Designing a small binder for phage tail protein E

A phenylalanine on one helix of phage tail protein E, from Arsenophonus, stands out at the site studied here. An 81-residue minibinder gathers nonpolar side chains around its ring, and reaches on to a neighboring pair of methionines and the target's C-terminal stretch. All the structures and binding effects that follow are computed, and none has been measured.

The target, possibly one domain of the protein: MKKTSNILTINLEEPISRGETPISQVTLRKPQVGDLRGVQLSPLMQMDIDAMIKVLPRIMTSSLNEQEMRQMSPGDFFNLANELGLFLLPKSVTADFPTP

The starting binder: SREEILRQIRRIYRQFGFSDEEVEIASRPAERIYDRAERKARRFLAEHGLGDEDFVPVFIFVYFMVGGPRFIRRIRRRRQQ

A model of the two together, with the target as the first chain:
Amino acid sequence: MKKTSNILTINLEEPISRGETPISQVTLRKPQVGDLRGVQLSPLMQMDIDAMIKVLPRIMTSSLNEQEMRQMSPGDFFNLANELGLFLLPKSVTADFPTP
Amino acid sequence: SREEILRQIRRIYRQFGFSDEEVEIASRPAERIYDRAERKARRFLAEHGLGDEDFVPVFIFVYFMVGGPRFIRRIRRRRQQ
């Protein structure tokens, strides 16, 4: 049996608080159609923060709530949003640019 | 217009919480990223039979996907200095 898994582990440059145990790592999987439910594609394409906060927790192995998402540094949050966008974008659009 | 789109892109960076200095860093390569993103966005529109009404959202999406990783790398490098 073949498992199809596209899991990406992202280390947060600035850990976030969850009680007394900081969160320093986030794991994202490739989104499925159900993960986009209730979120319009156009806001996601325009990097709308509220749309990103709705979708990103749905594709995390260990989900963050909205308060935790909003605690994230701009760079770390932008990095996660960018990775979600890359999952959604056809390779023909992204192929010419290096990734970090 | 090009200037209006670039103002919207800067606004989006600010909404993420980047500082004015960081937004200026994101703006420096705008000409090269803009032209590449425009070509890719136009290709996408043509391939999917979409009209000019969809250009702006597609362009913004492509712009951030094309330029975002480089911007993050540059910001992080400056912090290490």

That phenylalanine is the target's Phe78. Every mutation is in the binder, and the partners it touches belong to the target. Each variant is compared with the reference, the best design up to that point.

The first variant is Phe61→His, in helix 4, where the phenylalanine lies against Met45, Gly85 and Leu89 and shares a backbone hydrogen bond with Met45. The predicted effect is negative, and no reliable binding arrangement emerges. A smaller, more polar ring probably suits this greasy patch poorly.

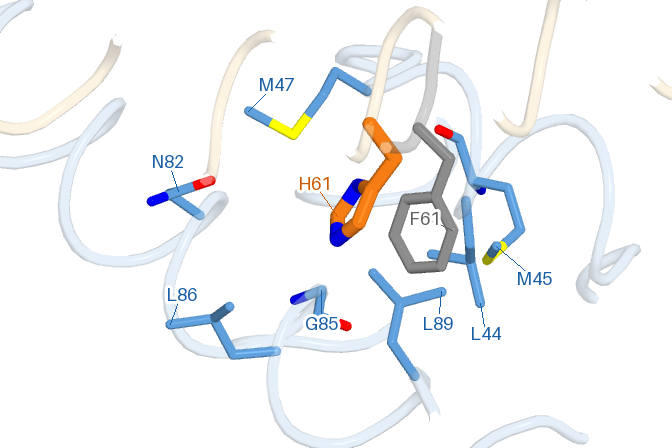
Phe61→His near the target's Met45, Gly85 and Leu89, with the old side chain gray, the new one orange and target residues blue. Dashes in these pictures mark polar contacts in a single prediction; only those that persist from model to model count as bonds in the text.

Next come Lys40→Leu in helix 3 and Arg79→Lys in helix 4. Lys40 touches Val93, hydrogen-bonds to its backbone and forms a salt bridge with Asp96, while Arg79 pairs with Glu13 and Glu14. The variant is a better predicted binder and becomes the reference. Lys79 keeps both salt bridges, and Leu40 trades polar contacts for packing against Phe97. Covering that ring may be worth more than an exposed charge pair, though neither mutation is tested alone.

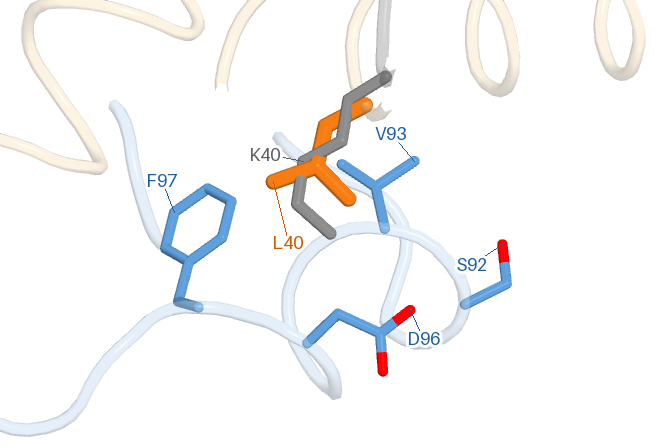
Lys40→Leu beside the target's Val93, Asp96 and Phe97.

Gly68→Glu adds a charged side chain where helix 4 only grazes Phe78 and Asn82. It is predicted to destabilize the complex severely, and the model cannot place the binder with confidence. There may be little room here, especially for a charge.

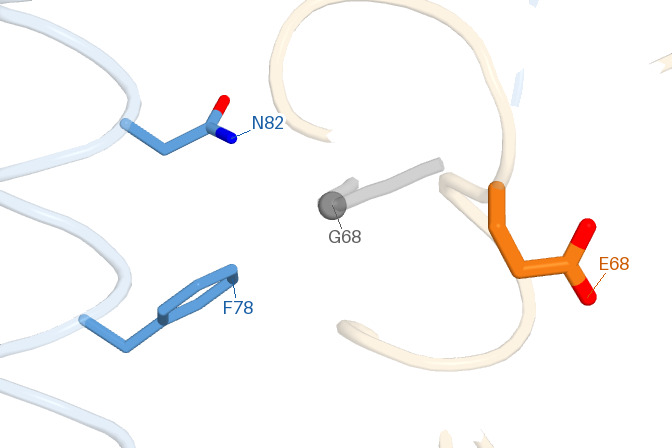
Gly68→Glu, overlaid on the reference's pose, with the target's Phe78 and Asn82.

Phe16→Val comes with Gly17→Met. Phe16, in helix 1, nestles among Met47, Ile49, Phe77, Phe78 and Ala81, while Gly17, in the following loop, brushes Pro74. The pair is predicted to be very harmful, leaving no dependable pose. Valine probably cannot fill the ring's pocket, and the turn may also need glycine's flexibility.

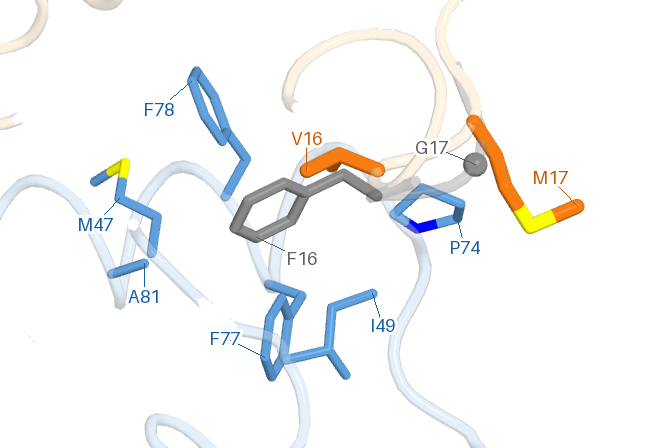
Phe16→Val and Gly17→Met with the target's Met47, Ile49, Pro74, Phe77, Phe78 and Ala81.

Another variant combines Phe44→Tyr in helix 3 with Val58→Glu in helix 4. Phe44 rests on Pro90 and Val93, and Val58 on Met45. Together they are predicted to weaken binding. Tyr44 keeps both partners and the binder's Phe61 gains Met47, but Glu58 hardly reaches Met45 or Leu89. Swapping a hydrophobic contact for a charge is the likelier cost, although the added hydroxyl could contribute.

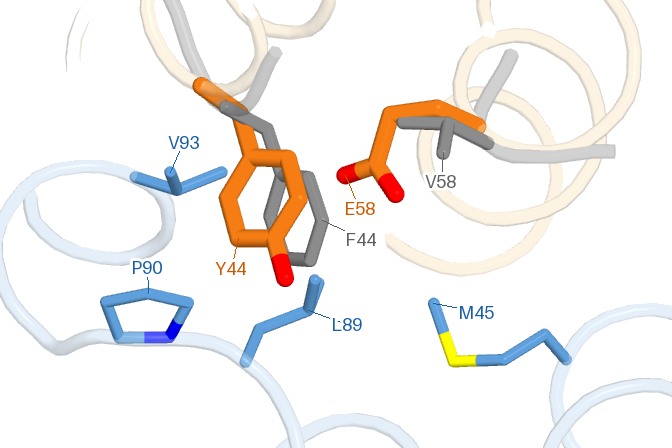
Phe44→Tyr and Val58→Glu with the target's Met45, Leu89, Pro90 and Val93.

Phe18→Trp enlarges a loop residue that covers Pro74, Gly75 and Phe78, while Glu47→Asp shortens a helix 3 residue that hydrogen-bonds to Ser92. The result is a much poorer predicted binder, with no trustworthy placement. Tryptophan may be too bulky, or aspartate too short to reach.

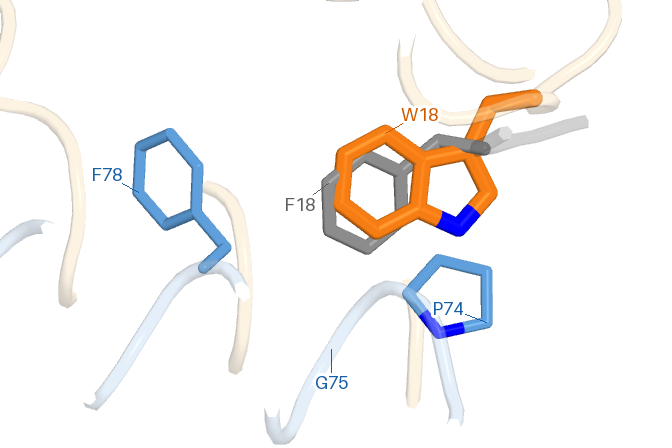
Phe18→Trp beside the target's Pro74, Gly75 and Phe78.

Arg43→Lys in helix 3 is paired with Phe64→Val in helix 4. Arg43 bonds to the Ser92 backbone and forms a salt bridge with Asp96. Phe64 touches Met47 and Phe78, and its backbone bonds to Asn82. This variant is predicted to stabilize the complex and takes over as the reference.

Lys43 gives up the salt bridge but keeps the hydrogen bond and leans on Ser92 and Val93. Val64 still meets Met47 and Phe78, without the Asn82 bond. In helix 1, Ile12 now reaches Met47, and Gln15 bonds to the backbone of Gln46 and Met47, although helix 4 loses touch with Leu86 and Gly75. The smaller valine may let helix 1 settle closer, but the gain belongs to the pair.

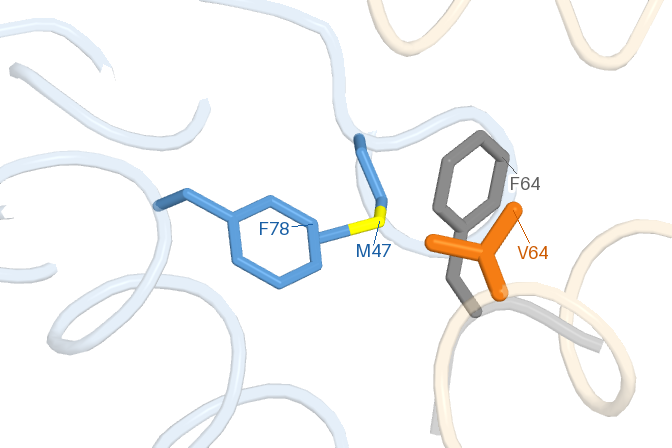
Phe64→Val with the target's Met47 and Phe78.

Gly17→Trp and Phe61→Ile follow. Gly17 still only skims Pro74, and Phe61 now contacts Met45, Met47, Gly85, Leu88 and Leu89. The predicted effect is strongly negative, and no convincing pose is found. A bulky residue in the turn and the loss of a broad ring are both plausible causes.

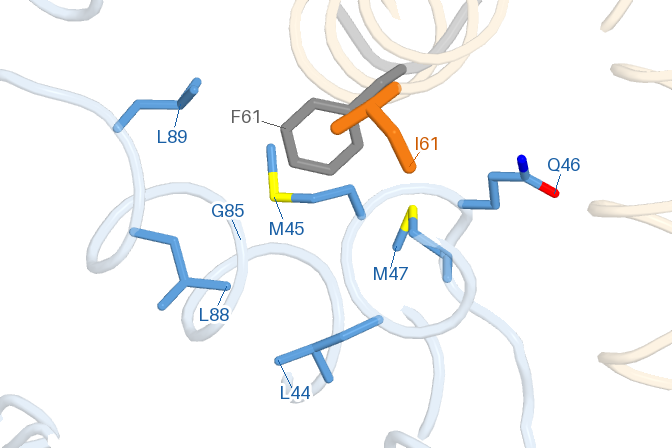
Phe61→Ile among the target's Met45, Met47, Gly85, Leu88 and Leu89.

Gln15→Lys and Val64→Leu change the glutamine that touches Ile49 and bonds to the backbone of Gln46 and Met47, along with the valine against Met47 and Phe78. They are predicted to be harmful. Lys15 loses both hydrogen bonds and scarcely meets Ile49. Leu64 regains the Asn82 backbone bond but leaves Phe78, and the binder's Ile12 slips off Met47, though its Met65 recovers Leu86. Either mutation might loosen helix 1.

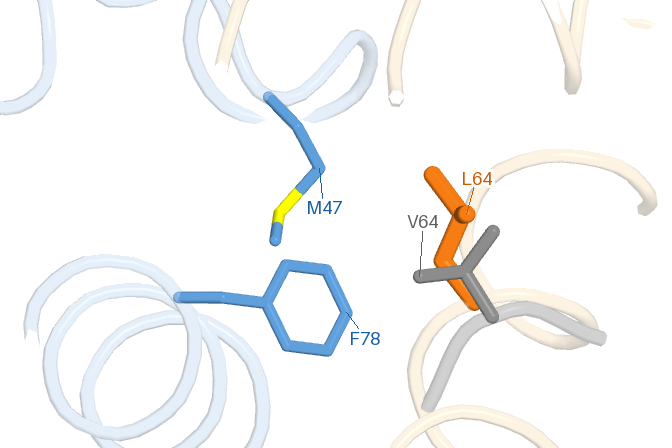
Val64→Leu with the target's Met47 and Phe78.

Val66→Leu and Pro69→Lys both fall in helix 4, where Val66 touches Phe97 and Pro69 makes only glancing contact with Asn82. The pair is predicted to strengthen binding and is carried forward. Leu66 stays on Phe97, and Lys69 forms a salt bridge with Glu83. The binder's Met65 regains Leu86 and its Phe71 meets Phe78, while Phe61 leaves Met47. The new charge pair is an appealing explanation, but the longer leucine or the removal of a helical proline could also help.

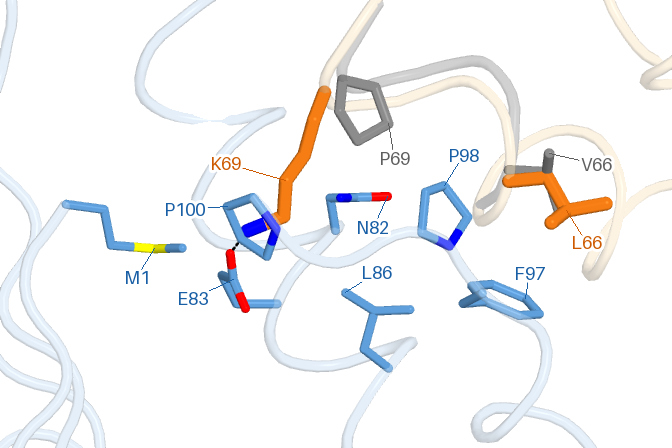
Pro69→Lys and Val66→Leu near the target's Asn82, Glu83, Leu86 and Phe97.

Glu47→Gln accompanies Phe61→Met. The glutamate hydrogen-bonds to Ser92, and the phenylalanine spans Met45, Gly85 and Leu89. Binding is predicted to weaken greatly. Gln47 loses the hydrogen bond, and Met61 keeps Met45 and Gly85 but not Leu89. The binder's Met65 also leaves Leu89, and its Gln15 no longer bonds to Gln46. A flexible chain may be a poor stand-in for a flat ring, though the lost Ser92 bond could matter too.

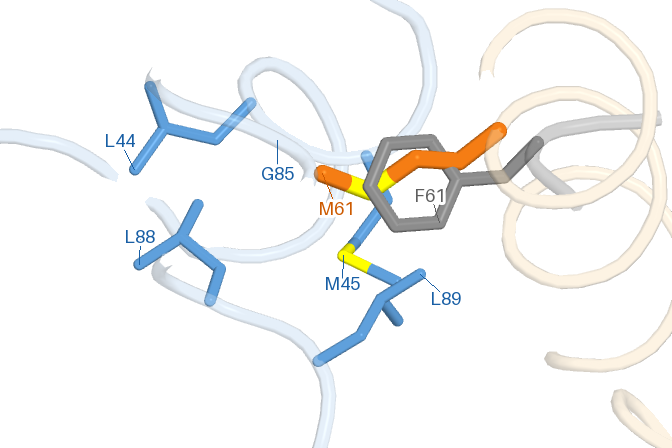
Phe61→Met with the target's Met45, Gly85 and Leu89.

Gln15→Tyr and Met65→Leu replace the glutamine bonded to the Gln46 and Met47 backbone and a helix 4 methionine surrounded by Met47, Asn82, Gly85, Leu86, Leu89 and Phe97. This is a far poorer predicted binder, with no confidently modelled complex. Tyrosine may be unable to reproduce the amide's bonds, and branched leucine may not fit where methionine threads.

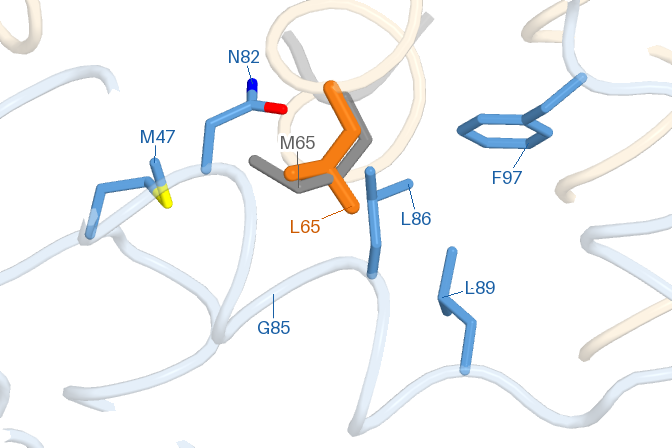
Met65→Leu among the target's Met47, Asn82, Gly85, Leu86, Leu89 and Phe97.

Phe61→Leu, made alone, again alters the residue against Met45, Gly85 and Leu89. It is predicted to destabilize the complex substantially. Leu61 touches Met45, Met47 and Leu89 but misses Gly85, and the binder's Gln15, Leu40 and Val58 lose contact with Gln46, Asp96 and Met45, respectively. Being hydrophobic seems insufficient here. Glycine leaves a flat spot on the target's helix, which a large nonpolar ring probably covers best.

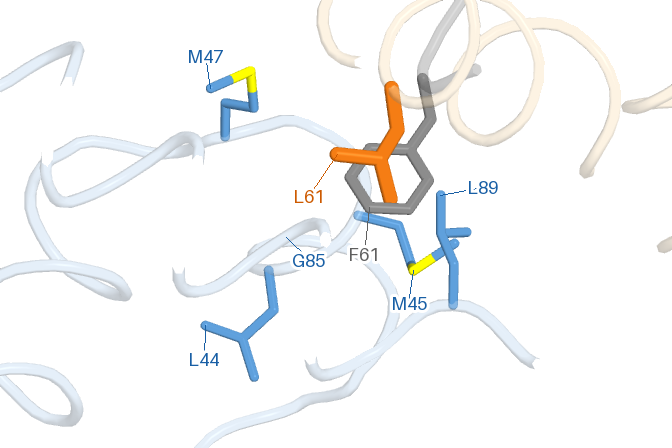
Phe61→Leu with the target's Met45, Met47, Gly85 and Leu89.

Phe44→Leu makes the same substitution in helix 3, over Pro90 and Val93. It is predicted to be helpful, and the variant becomes the reference. Leu44 keeps both partners. The binder's Lys43 shifts its packing from Ser92 to Val93 and its Lys69 reaches Pro98, while Met65 leaves Leu89. These shifts do not clearly explain the gain, though a smaller side chain may sit more easily against this loop.

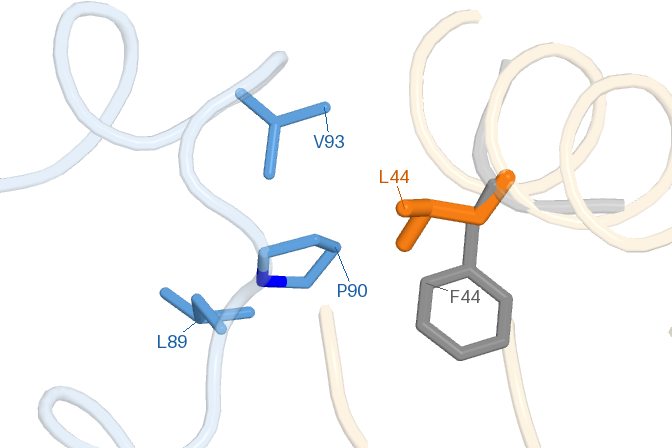
Phe44→Leu beside the target's Leu89, Pro90 and Val93.

Phe61→Leu returns with Ile72→Leu, also in helix 4. Phe61 still spans Met45, Gly85 and Leu89, and Ile72 lies on Gly75 and Phe78. The predicted effect is large and negative. Leu72 keeps its partners and adds Asn79, but Leu61 holds only Met45 and Met47, and the binder's Val58 again leaves Met45. Given its result alone, Leu61 is the likely cause.

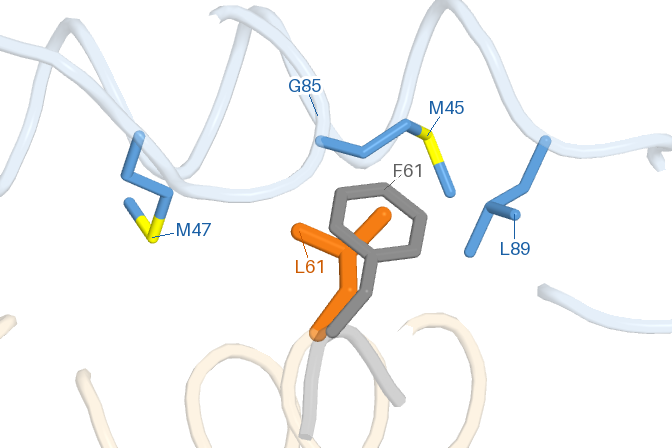
Phe61→Leu near the target's Met45, Met47, Gly85 and Leu89.

Met65→Gly removes the side chain lying among Met47, Asn82, Gly85, Leu86 and Phe97. It is predicted to be very harmful. Gly65 barely reaches Asn82 and Leu86, and helix 3 loses contacts with Ser92 and Asp96. New contacts with Leu88 and Pro100 do not compensate. Glycine probably leaves a cavity and may also loosen the helix.

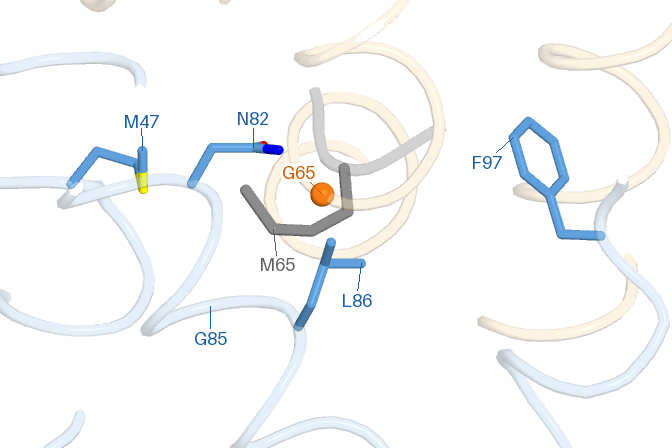
Met65→Gly among the target's Met47, Asn82, Gly85, Leu86 and Phe97.

The best design is therefore the reference established by Phe44→Leu, which also carries Lys40→Leu, Arg43→Lys, Phe64→Val, Val66→Leu, Pro69→Lys and Arg79→Lys. It is a far better predicted binder than the start, with a confidently modelled interface.

Its sequence: SREEILRQIRRIYRQFGFSDEEVEIASRPAERIYDRAERLARKLLAEHGLGDEDFVPVFIFVYVMLGGKRFIRRIRRRKQQ

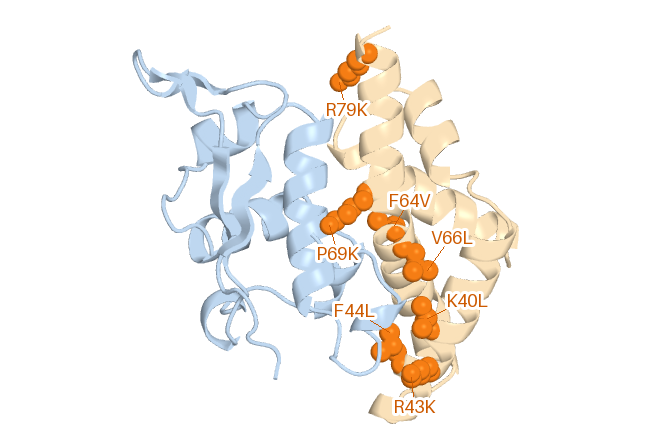
The final complex, with the target pale blue, the binder pale orange and side chains that differ from the start as orange spheres.

Against this target, the predictions favor a hydrophobic center, with phenylalanine at binder position 61 over Met45, Gly85 and Leu89, and methionine at 65 reaching between Met47 and Phe97. Both have support from single mutations. Paired mutations suggest, less firmly, keeping the binder's Phe16 and Phe18 around the target's Phe78, with a compact valine at 64. Leucine is favored at 44, against Pro90 and Val93, and leucines at 40 and 66 appear to suit Phe97.

Around the rim, the favored design uses Gln15 to bond to the backbone of the target's Gln46 and Met47, Lys43 and Glu47 to hold Ser92, and Lys69, Arg76 and Lys79 to meet acidic residues. The predictions argue against replacing the ring at 61, emptying position 65 or putting glutamate at 68. With less certainty, they also discourage bulk at 17 and a negative charge at 58.